# Pairing a minibinder with the strand edges of a malectin domain

How do you grip a protein by the edges of its β-sheets? An exposed strand offers backbone carbonyls and amides that are content to bond with water. A binder has to replace that water with well-aligned hydrogen bonds while fitting its side chains among the greasy and charged groups nearby.

Our target is a malectin domain-containing protein from Planctomycetaceae, and we begin with a 69-residue minibinder. Every structure and binding effect here is inferred by computation, and none is measured.

Target: MTARDHGWVASSGVTGLQTLTIRLDKTAKAPRSYTVRLHFCEPDDVKPGQRVFDVRLGGKSVLEEFDVMATTRTRPKAVVREFKKVTAATELTIDLVARTGTPLLNGVEIVAEDLNRE

Starting binder: NHIIIHIKKLEPNKGKKEVELKLKVEKEFNQPVTLKFKFGKKEVEVDVDDFKSDEEITNYLIKKFKEDQ

Predicted complex (target, then binder):
Amino acid sequence: MTARDHGWVASSGVTGLQTLTIRLDKTAKAPRSYTVRLHFCEPDDVKPGQRVFDVRLGGKSVLEEFDVMATTRTRPKAVVREFKKVTAATELTIDLVARTGTPLLNGVEIVAEDLNRE
Amino acid sequence: NHIIIHIKKLEPNKGKKEVELKLKVEKEFNQPVTLKFKFGKKEVEVDVDDFKSDEEITNYLIKKFKEDQ
Repeated sequence: MTARDHGWVASSGVTGLQTLTIRLDKTAKAPRSYTVRLHFCEPDDVKPGQRVFDVRLGGKSVLEEFDVMATTRTRPKAVVREFKKVTAATELTIDLVARTGTPLLNGVEIVAEDLNRE
Repeated sequence: NHIIIHIKKLEPNKGKKEVELKLKVEKEFNQPVTLKFKFGKKEVEVDVDDFKSDEEITNYLIKKFKEDQ
């Protein structure tokens, strides 16, 4: 197996985002509760099954074998997944684990929850 | 208390011979924010509040990704 050097860049390697860590308060002394929205929108002309990945949020698996094109059947079409009562102190970590292709993440919204309400 | 991170493209070394990175960070609260990205074994960290614009943040990240290639 050899990597091609003439005009090829990492098309066969894993170069997608694996982890995004968002540090909100470097000095936080206690955890806070957040609502997190993850946005996905397929940017490439791929078919269902060609980009598949898992997502962990704060260390917990929240999406498994996630496939935007299998969900939307068209592009570009946004998919949003919302998670409430996500606990974080100084930082929040999003892990993206590729199964096929590279992971995808187009947006992160983080909103502090005001009362830890249901 | 609202942070929005828009990631249009974040695929260094994609098969098109270029680094494509586009990032926009919106904050409604004046808290410092640090982002740390991991691609393979490469980790890049940026303090969002050290920069005056999203373009400067994007250029910084592109520079950091290129330094290890």

The binder's first strand runs along target residues 106 to 112, and its third along target residues 18 to 23. Mutations always refer to the binder. We compare each candidate with the baseline, the best design so far.

## Asn1Gln and His6Arg

At the binder's tip, Asn1 rests against target Ala112 and pairs with its backbone, while His6 grazes target Asn106. Changing both gives a poorer predicted binder. The pose shifts, Gln1 loses the pairing, and Arg6 makes only light contact. Binder Ile7 also loosens on target Asn106, so the strand may be less well seated.

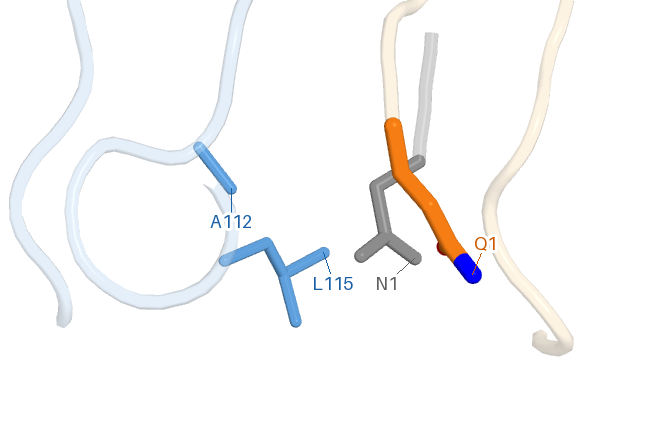
Asn1Gln near target Ala112 and Leu115, with the old side chain gray, the new one orange and target residues blue. These views use one predicted model apiece and draw its polar contacts as dashes; some don't hold up in repeat predictions, and the text doesn't count them.

## His2Arg and Ile3Leu

In the first strand, His2 lies against target Val111, and Ile3 pairs with the backbone of target Ile110. Predicted binding is essentially unchanged. Both contacts survive and Leu3 adds packing, but Arg2 approaches the like-charged target Arg37, and binder Ile7 loses a hydrogen bond. Gains and losses may cancel.

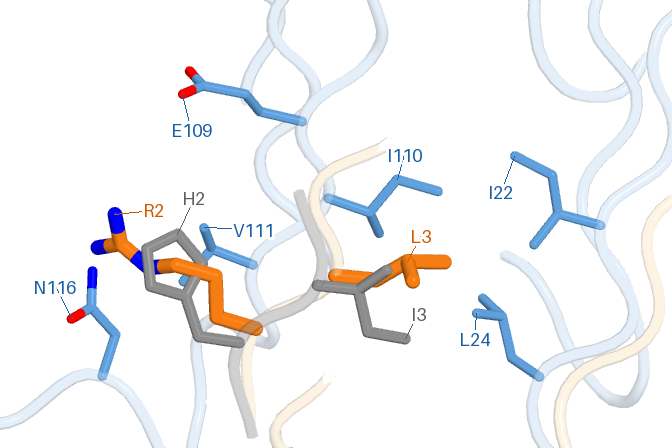
Ile3Leu and His2Arg with target Ile22, Leu24, Glu109, Ile110 and Val111.

## Ile5His and Pro32Ile

Ile5 pairs with target Val108 and reaches across to target Ile22, while Pro32, in a loop, skims target Arg23 and Leu24. The predicted effect is strongly negative. No reliable binding arrangement emerges. A polar imidazole plausibly suits this greasy spot badly, although removing the proline could also matter.

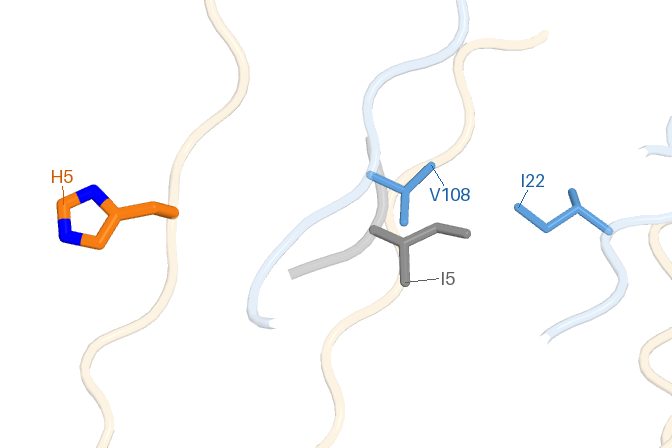
Ile5His, laid onto the earlier design's pose, beside target Ile22 and Val108.

## Ile3Leu and Leu10Phe

Ile3 makes its backbone bond to target Ile110, and farther along the strand Leu10 leans on target Leu17. This candidate is expected to bind about as well as the baseline. Leu3 again adds packing against Ile110, whereas Phe10 finds no lasting partner, so we may be trading one hydrophobic contact for another.

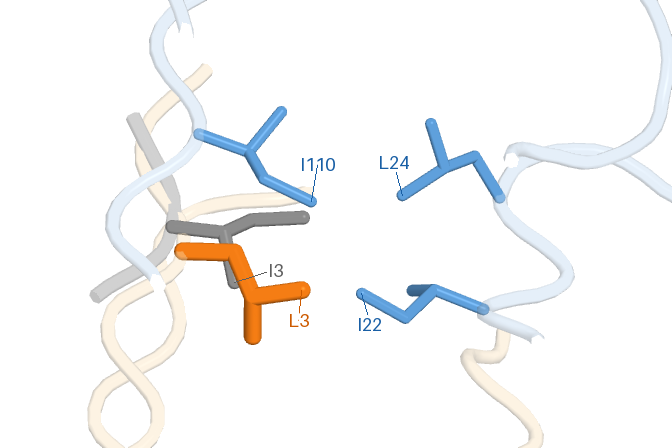
Ile3Leu among target Ile22, Leu24 and Ile110.

## Glu45Asp and Asp47Trp

On the fourth strand, Glu45 forms a salt bridge with target Arg23, and Asp47 has no steady partner. The pair of mutations is expected to reduce affinity sharply. The complex can no longer be modelled with confidence. A shorter acid, a bulky indole or the lost negative charge could each be responsible.

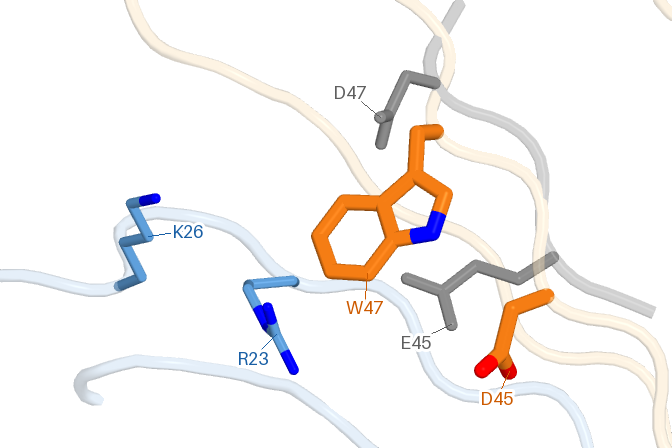
Asp47Trp and Glu45Asp near target Arg23 and Lys26.

## His2Arg and Pro12Tyr

His2 touches target Val111, while Pro12, at the far end of the first strand, makes no regular contact. Here we get a better predicted binder, and it becomes the baseline. Arg2 keeps the Val111 contact, Tyr12 brushes target residues 13 to 15, and binder Phe39 gains contact with target Thr15.

Replacing proline frees a backbone amide, which could help the strand extend its pairing. The earlier neutral candidate containing Arg2 points toward Tyr12, without isolating it.

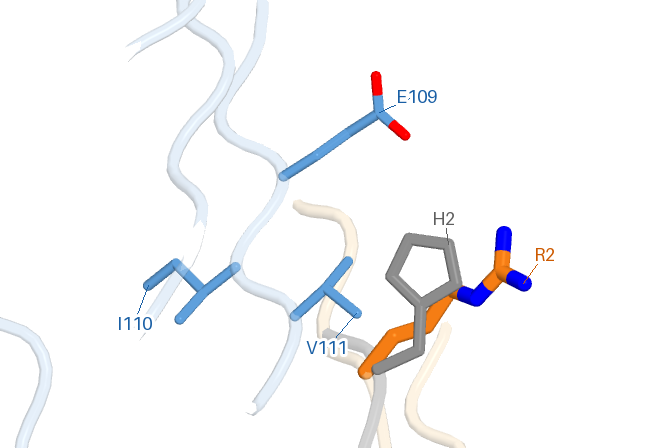
His2Arg beside target Glu109, Ile110 and Val111.

## Glu11Ser

Glu11 starts out near target Asp44 and Arg51, but in this baseline it only grazes target Val9. The predicted effect of serine is positive, and we carry it forward.

Ser11 has no steady partner, so its own contacts do not explain the gain. Binder Ile7 recovers a hydrogen bond to target Asn106 that the previous step cost it, while binder Ile5 slips off target Ile22. Perhaps shedding a long, charged side chain lets the strand settle.

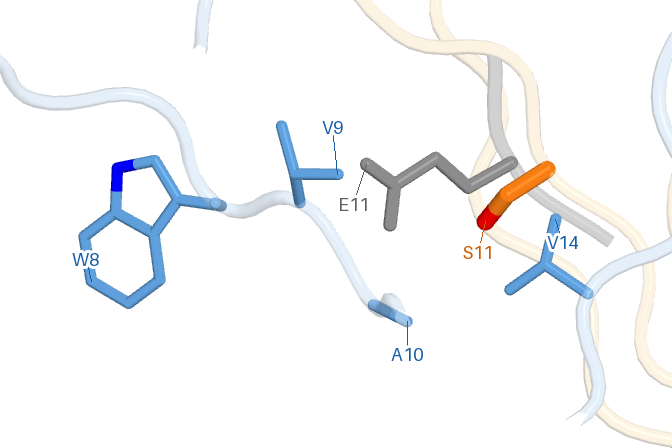
Glu11Ser near target Trp8, Val9, Ala10 and Val14.

## Tyr12Phe and Leu35Met

Tyr12 now pairs with the backbone of target Thr15, and Leu35, on the third strand, sits against target Ile22. The result is a much poorer predicted binder. Phe12 loses the pairing, Met35 only skims target Leu20 and Thr21, and binder Ile7 drops its recovered bond. Loosening both strands probably explains the cost.

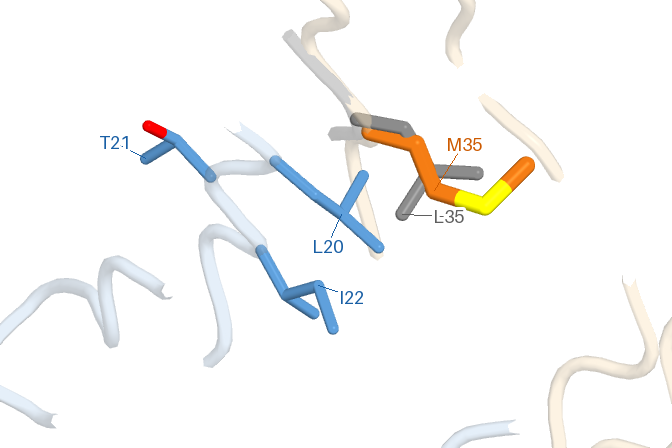
Leu35Met with target Leu20, Thr21 and Ile22.

## Lys14Pro and Phe39Ala

Lys14, in a loop, no longer has its original salt bridge to target Asp44. Phe39, on the third strand, covers target Thr15, Gly16 and Leu17. These mutations are expected to enhance affinity, and both join the baseline.

Pro14 and Ala39 touch the target only lightly, yet binder Ile3 and Ile5 gain packing against target Ile110 and Ile22. Removing the ring may allow a closer fit, or proline may steady the loop.

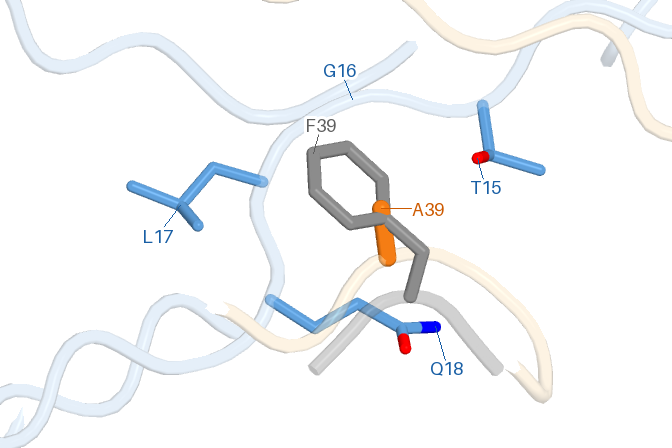
Phe39Ala facing target Thr15, Gly16, Leu17 and Gln18.

## Asn1Gln, Ile3Leu and Lys41Gly

Asn1 and Ile3 pair with target Ala112 and Ile110, with Ile3 also making side-chain contact. Lys41, in the loop after the third strand, has no stable partner. Together the mutations give a better predicted binder, our new baseline.

Gln1 and Leu3 preserve the old contacts, and the Gly41 backbone bonds to target Gln18. Binder Asn13, Phe29 and Lys38 gain packing against target Val14, Tyr34 and Gln18, respectively. Glycine may permit a more suitable turn, though we cannot divide the credit.

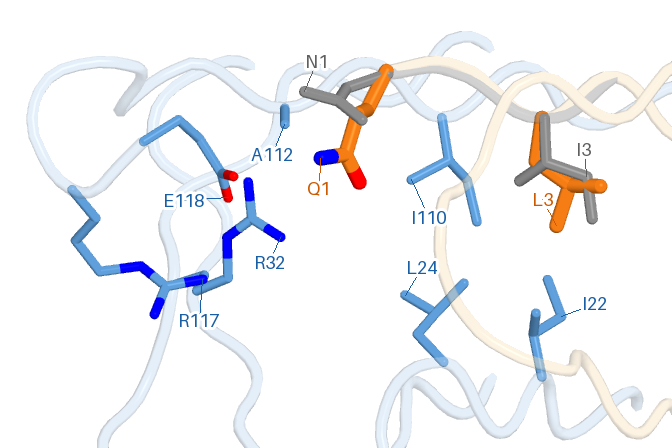
Ile3Leu and Asn1Gln with target Ile22, Leu24, Arg32, Ile110 and Ala112.

## Tyr12Phe and Pro14Lys

Tyr12 is hydrogen-bonded to target Thr15, and Pro14 lightly meets target Gly13 and Thr15. This time the predicted effect is negative. Phe12 retains the backbone pairing but loses a further bond to Thr15, Lys14 merely brushes Gly13, and binder Asn13 loses its packing there. Either the missing hydroxyl or a floppier loop could be the cause.

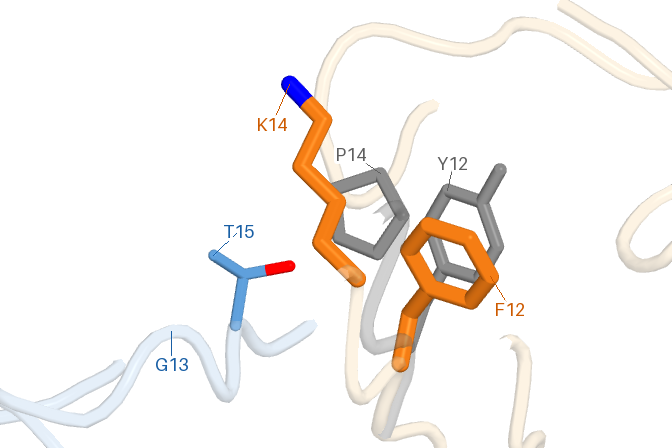
Tyr12Phe and Pro14Lys beside target Gly13 and Thr15.

## Ile7Tyr, Ser11Asn and Lys36Tyr

Ile7 nestles against target Leu105 and Asn106, bonding to the latter, and Ser11 grazes target Val14 and Thr15. Lys36 pairs with and rests on target Thr21, close to the like-charged Arg23. We get a far poorer predicted binder.

The new contacts look attractive: Tyr7 bonds to the Leu105 backbone, Asn11 meets Val14, and Tyr36 bonds to Arg23. But position 7 loses packing and a hydrogen bond at Asn106, and binder Phe29 leaves target Tyr34. New contacts apparently need not mean a better fit.

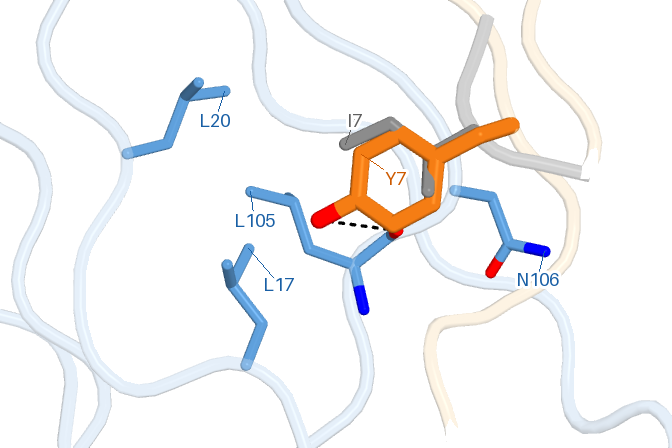
Ile7Tyr among target Leu17, Leu20, Leu105 and Asn106.

## Tyr12Lys and Lys36Ser

Tyr12 holds target Thr15, while Lys36 lies across target Thr21 near Arg23. Affinity is expected to fall steeply. The pose moves, Lys12 loses steady contact, Ser36 keeps only its backbone pairing, and binder Leu10 leaves target Leu17. Any relief of charge repulsion seems outweighed by the lost grip.

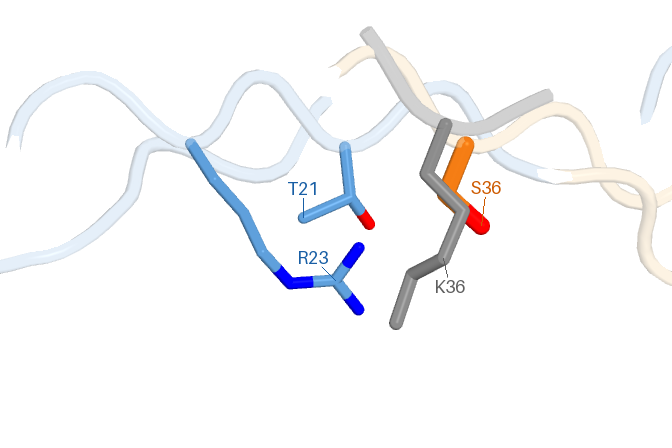
Lys36Ser opposite target Thr21 and Arg23.

## Glu45Arg

By now, Glu45 has only a glancing contact with target Arg23. Reversing its charge has no appreciable predicted effect, and the baseline stays. Arg45 makes no lasting contact, which suggests that this design does not depend on the original salt bridge.

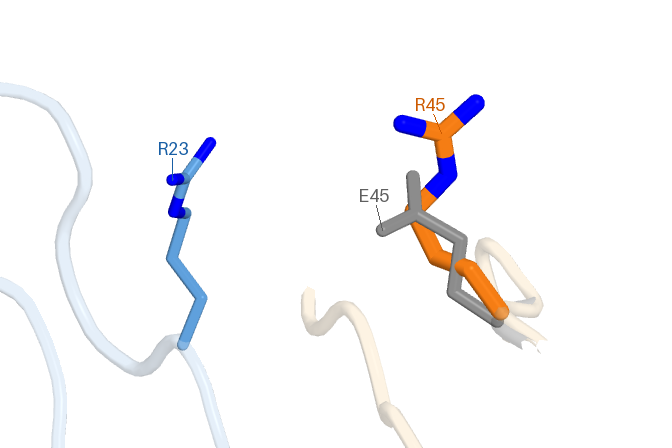
Glu45Arg near target Arg23.

## Ile7Leu and Tyr12Arg

Ile7 contacts target Leu105 and Asn106, and Tyr12 bonds to target Thr15. The predicted effect is large and negative. Leu7 keeps its packing and pairing but loses the additional bond to Asn106. Arg12 disengages, the pose shifts, and binder Leu10 and Asn13 lose their packing. The resemblance to the Lys12 candidate suggests that a long cation suits position 12 poorly.

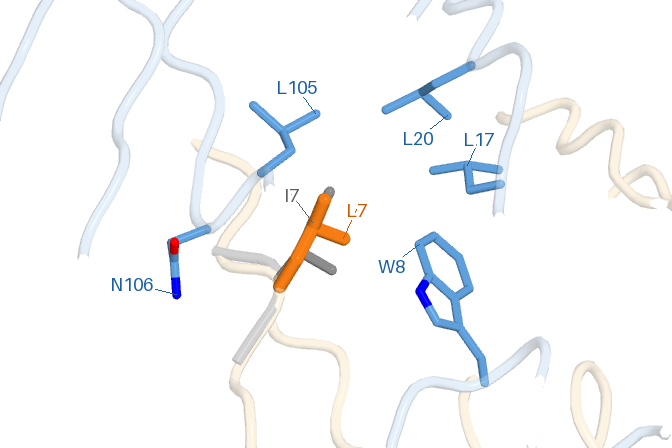
Ile7Leu with target Trp8, Leu17, Leu20, Leu105 and Asn106.

## Arg2Lys and Tyr12His

Arg2 now forms a salt bridge with target Glu109 as well as touching Val111, and Tyr12 bonds to target Thr15. These substitutions are expected to reduce affinity. Lys2 and His12 reproduce all of those interactions, so the contacts leave the loss unexplained.

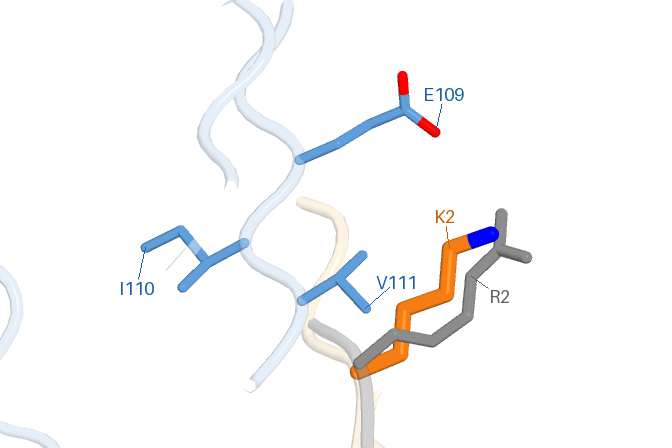
Arg2Lys beside target Glu109, Ile110 and Val111.

## Leu3Ile and Ile7Thr

Leu3 pairs with and lies against target Ile110, while Ile7 fits against target Leu105 and Asn106. This is a markedly poorer predicted binder. Ile3 keeps the same contacts. Thr7 bonds to the Leu105 backbone but gives up the packing and the additional Asn106 bond, and binder Phe29 leaves target Tyr34. Since earlier baselines accommodate Ile3, the smaller, polar threonine is the likelier cause.

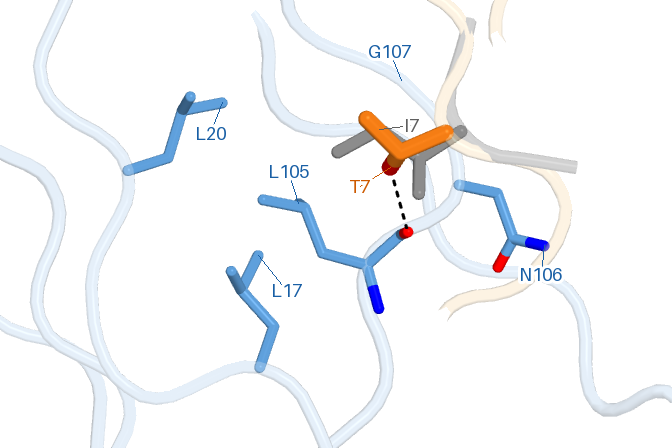
Ile7Thr among target Leu17, Leu20, Leu105, Asn106 and Gly107.

## What this target wants from a binder

The best design is the one obtained with Asn1Gln, Ile3Leu and Lys41Gly, which also carries His2Arg, Glu11Ser, Pro12Tyr, Lys14Pro and Phe39Ala. It is a far better predicted binder than the start, with a confidently modelled interface.

Final binder: QRLIIHIKKLSYNPGKKEVELKLKVEKEFNQPVTLKFKAGGKEVEVDVDDFKSDEEITNYLIKKFKEDQ

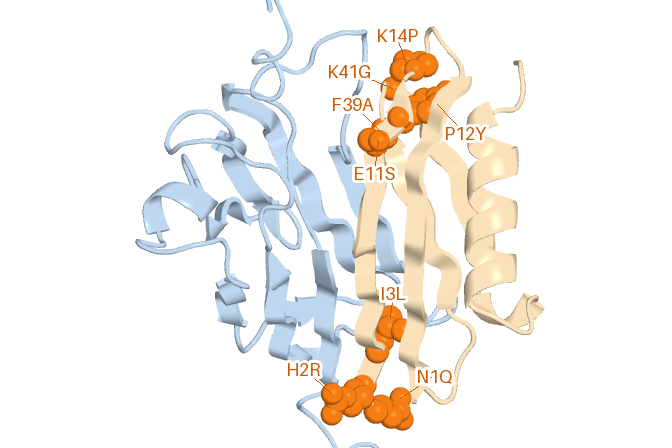
The final complex, with the target pale blue, the binder pale orange and side chains that differ from the start as orange spheres.

The predictions favor backbone pairing along both target edges. Binder positions 1, 3, 5 and 7 pair with target Ala112, Ile110, Val108 and Asn106. Binder positions 34, 36 and 38 pair with target Arg23, Thr21, Thr19 and Gln18.

Between these edges, they favor hydrophobic side chains: binder Leu3 against target Ile110, Ile5 and Leu35 against target Ile22, Ile7 against target Leu105, and Phe37 against target Leu17 and Leu20. Binder Arg2 supplies a positive charge for target Glu109.

Around the target loop at residues 12 to 17, they favor tyrosine at binder position 12, serine over glutamate at 11, and the combination of Pro14, Ala39 and Gly41. Only the serine's benefit is isolated.

The predictions caution against polar groups at binder positions 5 and 7 and against replacing Ile7 or Tyr12 at all, although each such change comes with other mutations. They also give little reason to chase charge pairing at target Arg23 if it risks unseating the strands.